Substitutions in a nanobody against a bacterial lumazine synthase

The target was 6,7-dimethyl-8-ribityllumazine synthase from Bacteria, and the binder was a nanobody; residues are numbered sequentially along each chain.

Target sequence: MIETFEGDHNAKGLRFGVVVSRFNDFITSNLLTGALEGFKESGVEETDLKILKVPGAFEIPQAAKKLCSTESFDAIVCLGAVIRGDTPHFDYICAETSRGIGQVGLDFNIPVLFGVLTTENLEQAVARSGSGSSNKGREAALAAVEMATMYKKL

Starting nanobody sequence: QVQLVESGGGVVQPGRSLRLSCAASGSISSISMVGWYRQAPGKQRELVASIDIGTGSLNYADSVKGRFTISRDNSKNTMYLQMNSLKPEDTAVYYCYAITKAPYGYGVNKYYKYWGQGTQVTVSS

This is the structural model for those sequences.
């Protein structure tokens, strides 16, 4: 039998950080709501959550790094919404946001989850920030719980 | 920048129909999406139906597919929700909404969401 480690959905007593950007805030606030619901359903208490709000997606990686540098967390969830416009600025924002978020997780050896929407249009962003299982903020929080609980078994 | 006024709510018996209207005024040329949400007592606000103005795509919640129809009258800047075969579980405050595209620039788009004041729909025998 291959020794196998899987996370679960019981995160009672674990601490999570959330970095959420304000740009396109009606979308990102929906992502945050979904993430908080996912944490609550997993047994995470409000006193074990910390939220940082930043201006835009570009600021997410540096805020996540700051958060990891000052406290111990079992995972971090990053939330944002970048919707393509008329110049390549979109591509640079998305690339650095994705790269930087990944790097923070590697540098601090804790799960850092990518819940940043990078969409071609508004319809895609709205569809991914609705209620229930379609909410990417909720998905990111549940993935954070899964990763954190799996890490605890190692 | 956008004002939305709903009308057409009321009390009806199960199986009957209602038609909701949502009149838009203000900076209406910037509207990228319109639609309806509803909030039943003790529940969270949920999407009912929407129209993407740019693509023309329509979207419906599973609970209303085949019974509700969203439409738009371009000449009157008015959106409609035709609600047929109403059920008690359709009882809620119905809100129209609009999402506008702001003149932001810099290669990404910024959007804002506006809500109407809501109109009550009650389905009871």
């Amino acid at each position: 039998m291959i020794e196998t480690f899987e996370g679960d959905h019981n995160a009672k007593g674990l601490r999570f950080g959330v970095v959420v950007s304000r740009f396109n805030d009606f979308i990102t606030s929906n992502l945050l709501t979904g993430a908080l619901e996912g944490f609550k359903e997993s047994g995470v208490e409000e006193t074990d959550l910390k939220i940082l709000k930043v201006p835009g997606a570009f600021e997410i990686p540096q805020a996540a790094k700051k958060l990891c540098s000052t406290e111990s967390f079992d995972a971090i969830v990053c939330l944002g919404a970048v919707i393509r416009g008329d110049t390549p600025h979109f591509d640079y924002i998305c690339a650095e946001t994705s790269r930087g978020i990944g790097q923070v997780g590697l540098d601090f050896n804790i799960p850092v989850l990518f819940g940043v929407l990078t969409t071609e249009n508004l319809e895609q962003a709205v569809a991914r920030s609705g209620s229930g299982s379609s909410n990417k903020g909720r998905e990111a929080a549940l993935a954070a719980v899964e990763m954190a609980t799996m890490y605890k078994k190692l | 920048q956008v004002q939305l006024v709903e009308s057409g709510g009321g009390v009806v018996q199960p199986g009957r129909s209602l038609r909701l209207s949502c009149a838009a005024s203000g900076s209406i040329s910037s509207i990228s999406m319109v639609g309806w949400y509803r909030q039943a007592p003790g529940k969270q606000r949920e999407l009912v139906a929407s129209i993407d103005i740019g693509t023309g795509s329509l979207n419906y919640a599973d609970s209303v597919k085949g019974r509700f129809t969203i439409s738009r009258d371009n000449s009157k800047n008015t959106m409609y929700l035709q609600m047929n075969s109403l059920k008690p579980e359709d009882t809620a405050v119905y809100y129209c909404y609009a999402i506008t595209k702001a003149p932001y620039g810099y290669g990404v788009n910024k959007y804002y969401k506006y809500w109407g004041q809501g109109t009550q729909v009650t389905v009871s025998s």

Every structure and every binding outcome described here was computed from predicted structures, and none was measured.

The first variant, built on the starting design as the running best, carried D52N in CDR2 and Y111F in CDR3. D52 packed on the target's E123, with two like charges close together. Y111 packed on the target's F26, I83 and L122, and its backbone hydrogen-bonded to N24. The pair, when compared with the running best, produced looser predicted binding, so neither substitution was kept. N52 now hydrogen-bonded to E123, and F111 kept every listed contact. The contacts therefore don't explain the loss; the missing tyrosine hydroxyl is one possible cause.

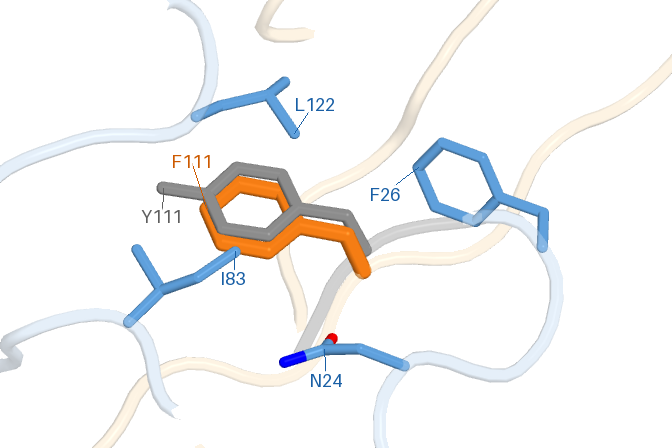
Y111F in the binder, with the old side chain in gray, the new one in orange and the target's N24, F26, I83 and L122 in blue. These views use one predicted model apiece and draw its polar contacts as dashes; only those that persist from model to model count as bonds in the text.

The second variant combined S57N in CDR2 with I99Y and K110T in CDR3. S57 only grazed the target's E123, I99 packed on F26 and L122, and K110 lay against F23. When introduced into this binder, the three substitutions severely impaired predicted binding to the target, and the running best stayed the starting design. The model no longer placed the binder with any confidence, so there were no new contacts to read. A likely contributor was the bulk of tyrosine at 99, where a mid-sized aliphatic side chain had been seated, though the trial can't separate the three.

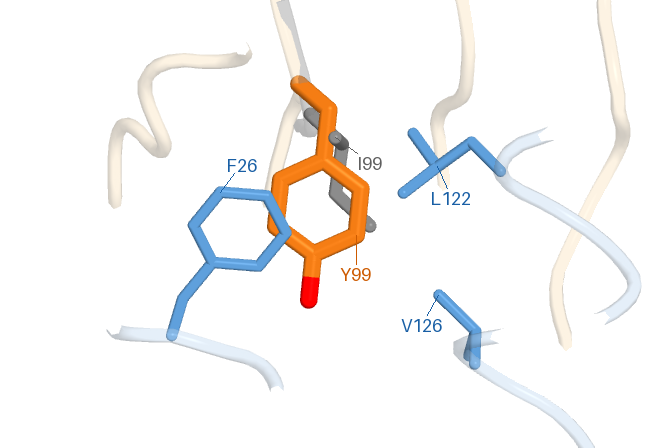
I99Y in the binder, with the target's F26, L122 and V126.

The third variant changed two CDR3 positions, K110I and Y112T. K110 packed on the target's F23, and Y112 made only slight contact with F26. After these substitutions, the binder was predicted to hold on to the target about as tightly as the running best did, and they were not carried forward. I110 still covered F23, and T112 still brushed F26. Elsewhere M33 lost E123, V108 lost F23 and the backbone of N109 lost N24, while Y106 gained I93. Isoleucine probably served at 110 because F23 offers a greasy surface that needs no charge opposite it.

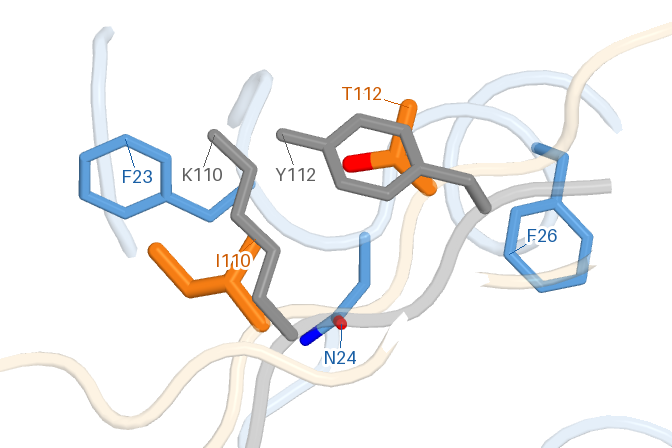
K110I and Y112T in the binder, with the target's F23, N24 and F26.

The fourth variant paired S57T in CDR2 with N109G in CDR3. S57 was at the edge of contact with the target's E123. N109 was busier: its backbone hydrogen-bonded to N24 and I83, and its side chain to the backbone of R84. Upon S57T and N109G, the modelled complex with the target formed more readily, and both substitutions entered the running best. G109 kept the two backbone bonds and gave up the one to R84, while T57 still only grazed E123. Perhaps a residue without a side chain fits more easily against this stretch of the target, but the share owed to each substitution is unknown.

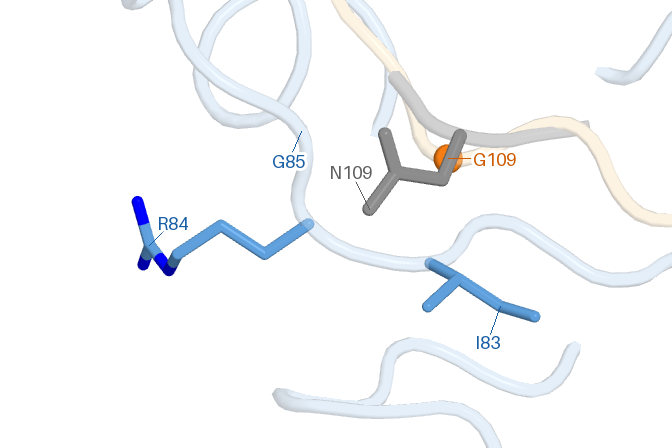
N109G in the binder, with the target's I83, R84 and G85.

The fifth variant carried D52F and T55S in CDR2 and V108L in CDR3. D52 sat near the like-charged E123 of the target, T55 touched E123 lightly, and V108 packed on F23, V82, H89 and F90. Under these three substitutions, the interface with the target was expected to become stronger, and all three were kept. F52 spread over L122, E123 and V126, S55 and T57 each hydrogen-bonded to E123, and L108 held the same four residues as valine had. M33 lost its contact with E123. A plausible reason is that an aromatic ring replaced a repelled charge beside the hydrophobic L122 and V126, though the three changes came together.

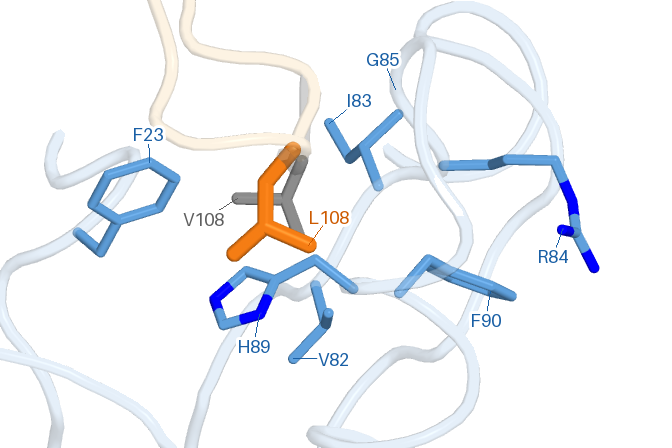
V108L in the binder, with the target's F23, V82, I83, R84, G85, H89 and F90.

The sixth variant put G107T and K110M into CDR3. G107 lightly touched the target's G85, D86, T87, H89 and F90, and K110 packed on F23. Once the two were introduced, the computed interaction between this binder and the target weakened, and both were dropped. T107 now packed on T87 and H89, and M110 stayed on F23, but the neighboring Y106 lost its backbone hydrogen bond to H89. The added side chain at 107 may have crowded the loop.

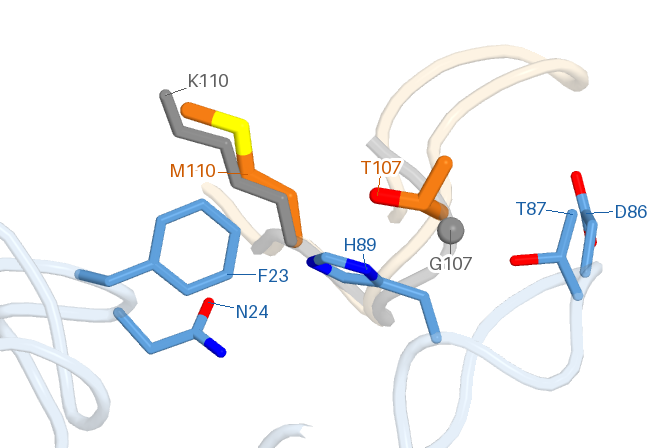
G107T and K110M in the binder, with the target's F23, N24, D86, T87 and H89.

The seventh variant combined F52L in CDR2 with G109Y and Y111L in CDR3. F52 covered the target's L122, E123 and V126, G109 made backbone hydrogen bonds to N24 and I83, and Y111 packed on F26, I83 and L122 with a backbone bond to N24. These substitutions, when compared with the running best, produced looser predicted binding, and the running best was unchanged. L52 kept its three partners. Y109 packed on I83, R84 and G85 but lost the bond to N24, and L111 traded F26 for N24 and I27. T57 also lost its bond to E123, and Y106 its bond to H89. The bulk of tyrosine at 109 may have disturbed the loop, but no single change can be blamed.

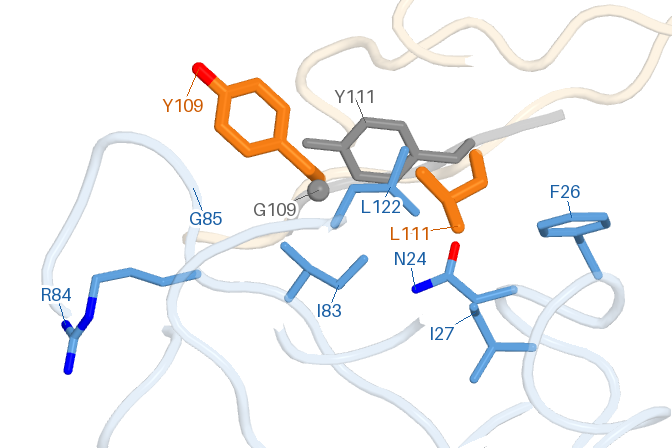
Y111L and G109Y in the binder, with the target's N24, F26, I27, I83, R84, G85 and L122.

The eighth variant changed three CDR3 residues, G107R, G109N and K110Y. G107 made light contact with the target from G85 to F90, G109 held N24 and I83 through its backbone, and K110 packed on F23. When introduced into this binder, the trio greatly impaired predicted binding to the target, and none was kept. Yet the contact list grew: R107 packed on H89, N109 regained its side-chain bond to the backbone of R84, and Y110 reached F23 and N24. Y106 lost its bond to H89, and Y111 its packing on F26. The large arginine at 107 is a reasonable suspect, given how close that loop runs to the target.

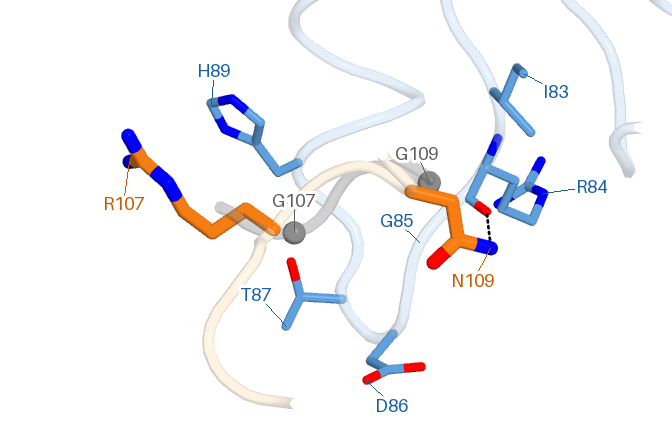
G109N and G107R in the binder, with the target's I83, R84, G85, D86, T87 and H89.

The ninth variant joined F52L in CDR2 to Y111F in CDR3. F52 packed on the target's L122, E123 and V126, while Y111 packed on F26, I83 and L122 and had its backbone bond to N24. After both substitutions, the binder was predicted to hold on to the target more loosely than the running best did, and neither was kept. L52 touched only E123, while F111 kept all of its listed contacts. Leucine, smaller and without a ring, probably covered less of the hydrophobic patch, and the lost hydroxyl at 111 may also have mattered.

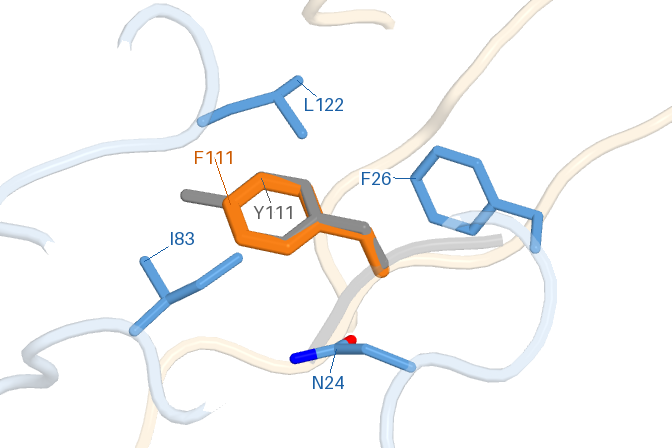
Y111F in the binder, with the target's N24, F26, I83 and L122.

The tenth variant carried F52M in CDR2 and G107S in CDR3. F52 lay on the target's L122, E123 and V126, and G107 had its light contacts along G85 to F90. Upon F52M and G107S, the modelled complex with the target formed less readily, and the running best stood. M52 kept E123 and V126 but not L122. S107 gained a backbone hydrogen bond to D86 and packing on H89, while Y106 lost its bond to H89. The likely reason is poorer cover of L122 without the ring, though the change at 107 may have contributed.

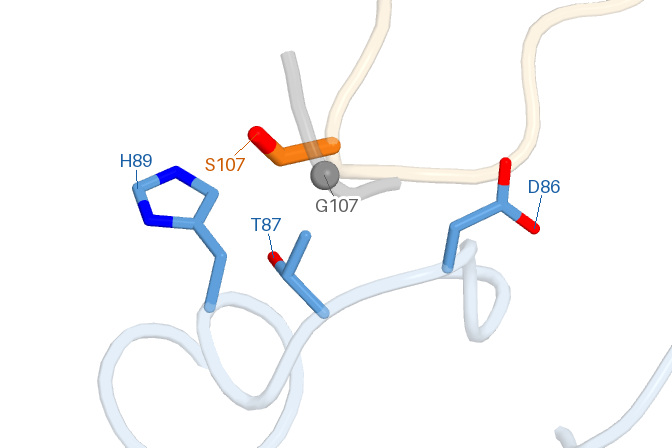
G107S in the binder, with the target's D86, T87 and H89.

The eleventh variant paired S32I in CDR1 with L108R in CDR3. S32 barely met the target's L122, whereas L108 packed on F23, V82, H89 and F90. Under these substitutions, the interface with the target was expected to become weaker, and both were left out. The whole pose shifted. R108 formed a salt bridge with D25 but lay close to the like-charged R22, and I99 lost L122 while Y106 and G109 lost backbone bonds. Arginine's charge probably suited the hydrophobic surroundings of leucine poorly; I32 still only grazed L122.

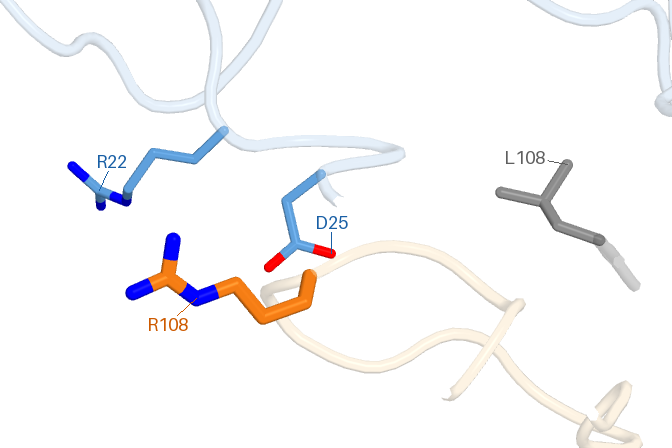
L108R in the binder, with the old binder laid onto the new pose and the target's R22 and D25.

The twelfth variant brought together G54K in CDR2 and K110Y and Y112E in CDR3. G54 had no steady contact with the target, K110 packed on F23, and Y112 brushed F26. Once the three were introduced, the computed interaction between this binder and the target persisted essentially unaltered, and none was carried forward. K54 still touched nothing steadily, Y110 packed on F23 and N24, and E112 lost the slight contact with F26. The tyrosine ring probably stood in adequately for the lysine chain over F23, while the other two positions had little contact to lose.

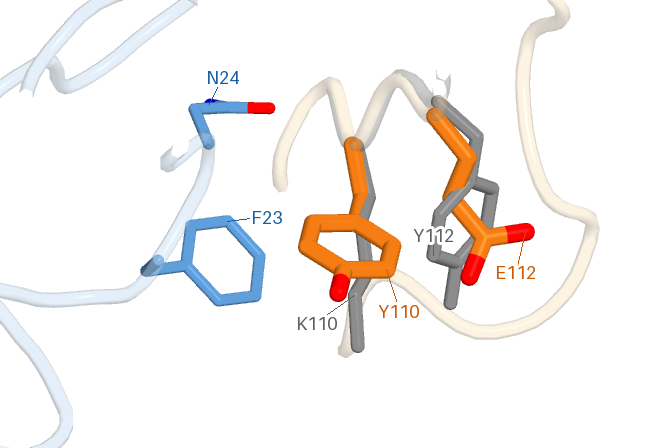
K110Y and Y112E in the binder, with the target's F23 and N24.

The thirteenth variant changed three CDR3 residues, Y106D, G107H and Y111F. Y106 made a backbone hydrogen bond to the target's H89, G107 lightly touched G85 to F90, and Y111 packed on F26, I83 and L122. The set, when compared with the running best, produced looser predicted binding and was discarded. D106 lost the bond to H89 and only grazed G85 and D86. H107 gained backbone bonds to D86 and T87, but F111 lost F26, L108 lost V82 and F90, and G109 lost its bond to I83. An aspartate near the like-charged D86 may have been unwelcome, though the three effects can't be separated.

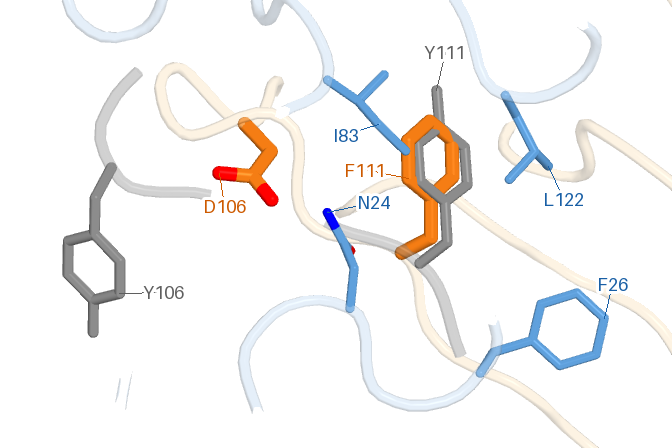
Y111F and Y106D in the binder, with the target's N24, F26, I83 and L122.

The fourteenth variant carried M33Q in CDR1 and G54K in CDR2. M33 packed on the target's V126, and G54 had no steady contact. When introduced into this binder, the pair improved predicted binding to the target, and both joined the running best. Q33 made only slight contact with L122 and V126, and K54 touched nothing steadily. The contacts don't explain this gain, and the pair leaves its source open.

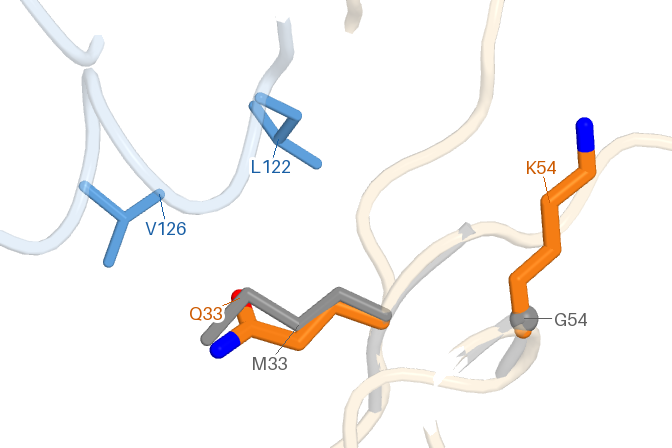
M33Q and G54K in the binder, with the target's L122 and V126.

The fifteenth variant put K101R and K110Y into CDR3. K101 had no steady contact with the target, and K110 packed on F23. After these substitutions, the binder was predicted to hold on to the target far more loosely than the running best did, and neither was kept. R101 formed a salt bridge with D86, Y110 packed on F23 and N24, and G107 gained backbone bonds to D86 and T87. In exchange, L108 lost V82 and F90, and G109 lost its bond to I83. The new charge pair may have come at the expense of the hydrophobic packing nearby.

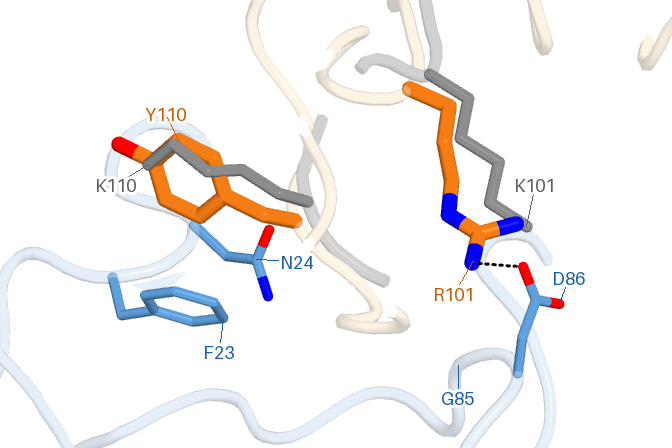
K110Y and K101R in the binder, with the target's F23, N24, G85 and D86.

The sixteenth variant combined G107V and Y112S in CDR3. G107 made its light contacts with the target's G85, D86, T87, H89 and F90, and Y112 grazed F26. Upon G107V and Y112S, the modelled complex with the target formed less readily, and the running best remained. V107 packed on H89, and S112 still brushed F26. Valine's bulk may have cost more at 107 than its new packing returned.

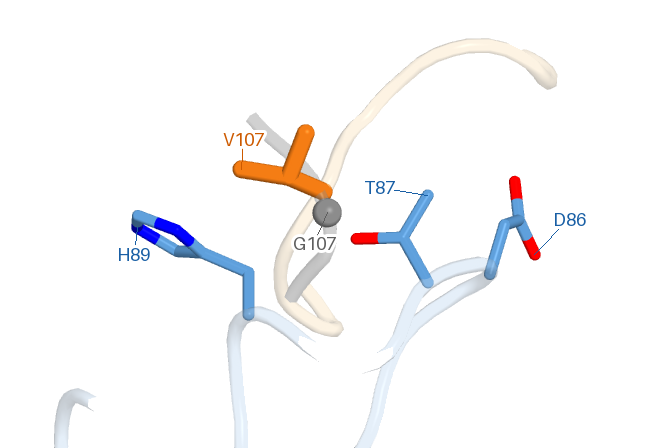
G107V in the binder, with the target's D86, T87 and H89.

The seventeenth variant carried T57R in CDR2 with I99Y and Y111L in CDR3. T57 hydrogen-bonded to the target's E123, I99 packed on F26 and L122, and Y111 packed on F26, I83 and L122. Under these substitutions, the interface with the target was expected to become much weaker, and all three were rejected. The model gave no trustworthy placement, so no contacts could be compared. The larger ring at 99 may again have been too big for its site, but the other two changes could have contributed.

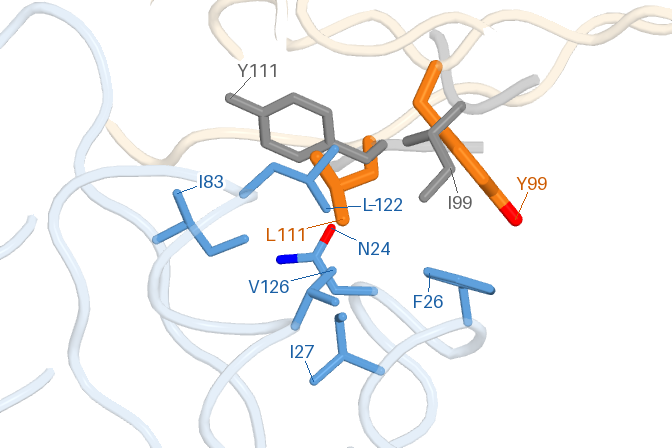
Y111L and I99Y in the binder, with the target's N24, F26, I27, I83, L122 and V126.

The overall best was thus the fourteenth variant, which carried M33Q, D52F, G54K, T55S, S57T, V108L and N109G. Its predicted binding was far better than the starting design's.

Final nanobody sequence: QVQLVESGGGVVQPGRSLRLSCAASGSISSISQVGWYRQAPGKQRELVASIFIKSGTLNYADSVKGRFTISRDNSKNTMYLQMNSLKPEDTAVYYCYAITKAPYGYGLGKYYKYWGQGTQVTVSS

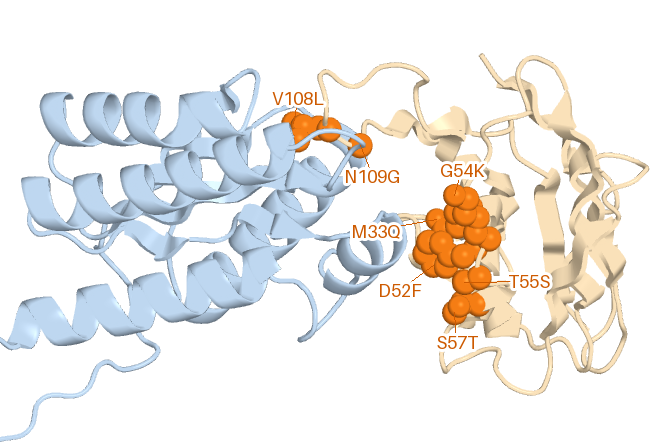
The whole final complex, with the target in pale blue, the binder in pale orange and the side chains that differ from the start as orange spheres.

The predictions favored a binder that covers the target's hydrophobic patches with well-sized side chains and lets its CDR3 backbone run close to the loop from I83 to T87. At 52, next to L122, E123 and V126, they favored phenylalanine; leucine and methionine appeared only in weaker variants, always with other changes. Small hydroxyl residues at 55 and 57 suited E123. At 99, isoleucine fitted between F26 and L122, and both variants with tyrosine there lost a confident pose. At 108, a branched aliphatic residue, valine or leucine, suited F23, V82 and F90, while arginine came with a shifted pose.

Tyrosine at 111 is best kept, since every variant with phenylalanine or leucine there fell behind, though never as a lone change. Glycine is the safer choice at 107, where threonine, arginine, serine, histidine and valine all came with weaker predictions, and probably at 109 too. Position 110 needs cover for F23 and tolerated isoleucine or tyrosine in some combinations. New contacts, even salt bridges, were no guarantee of a better prediction, so they should be weighed against the packing and backbone bonds they displace.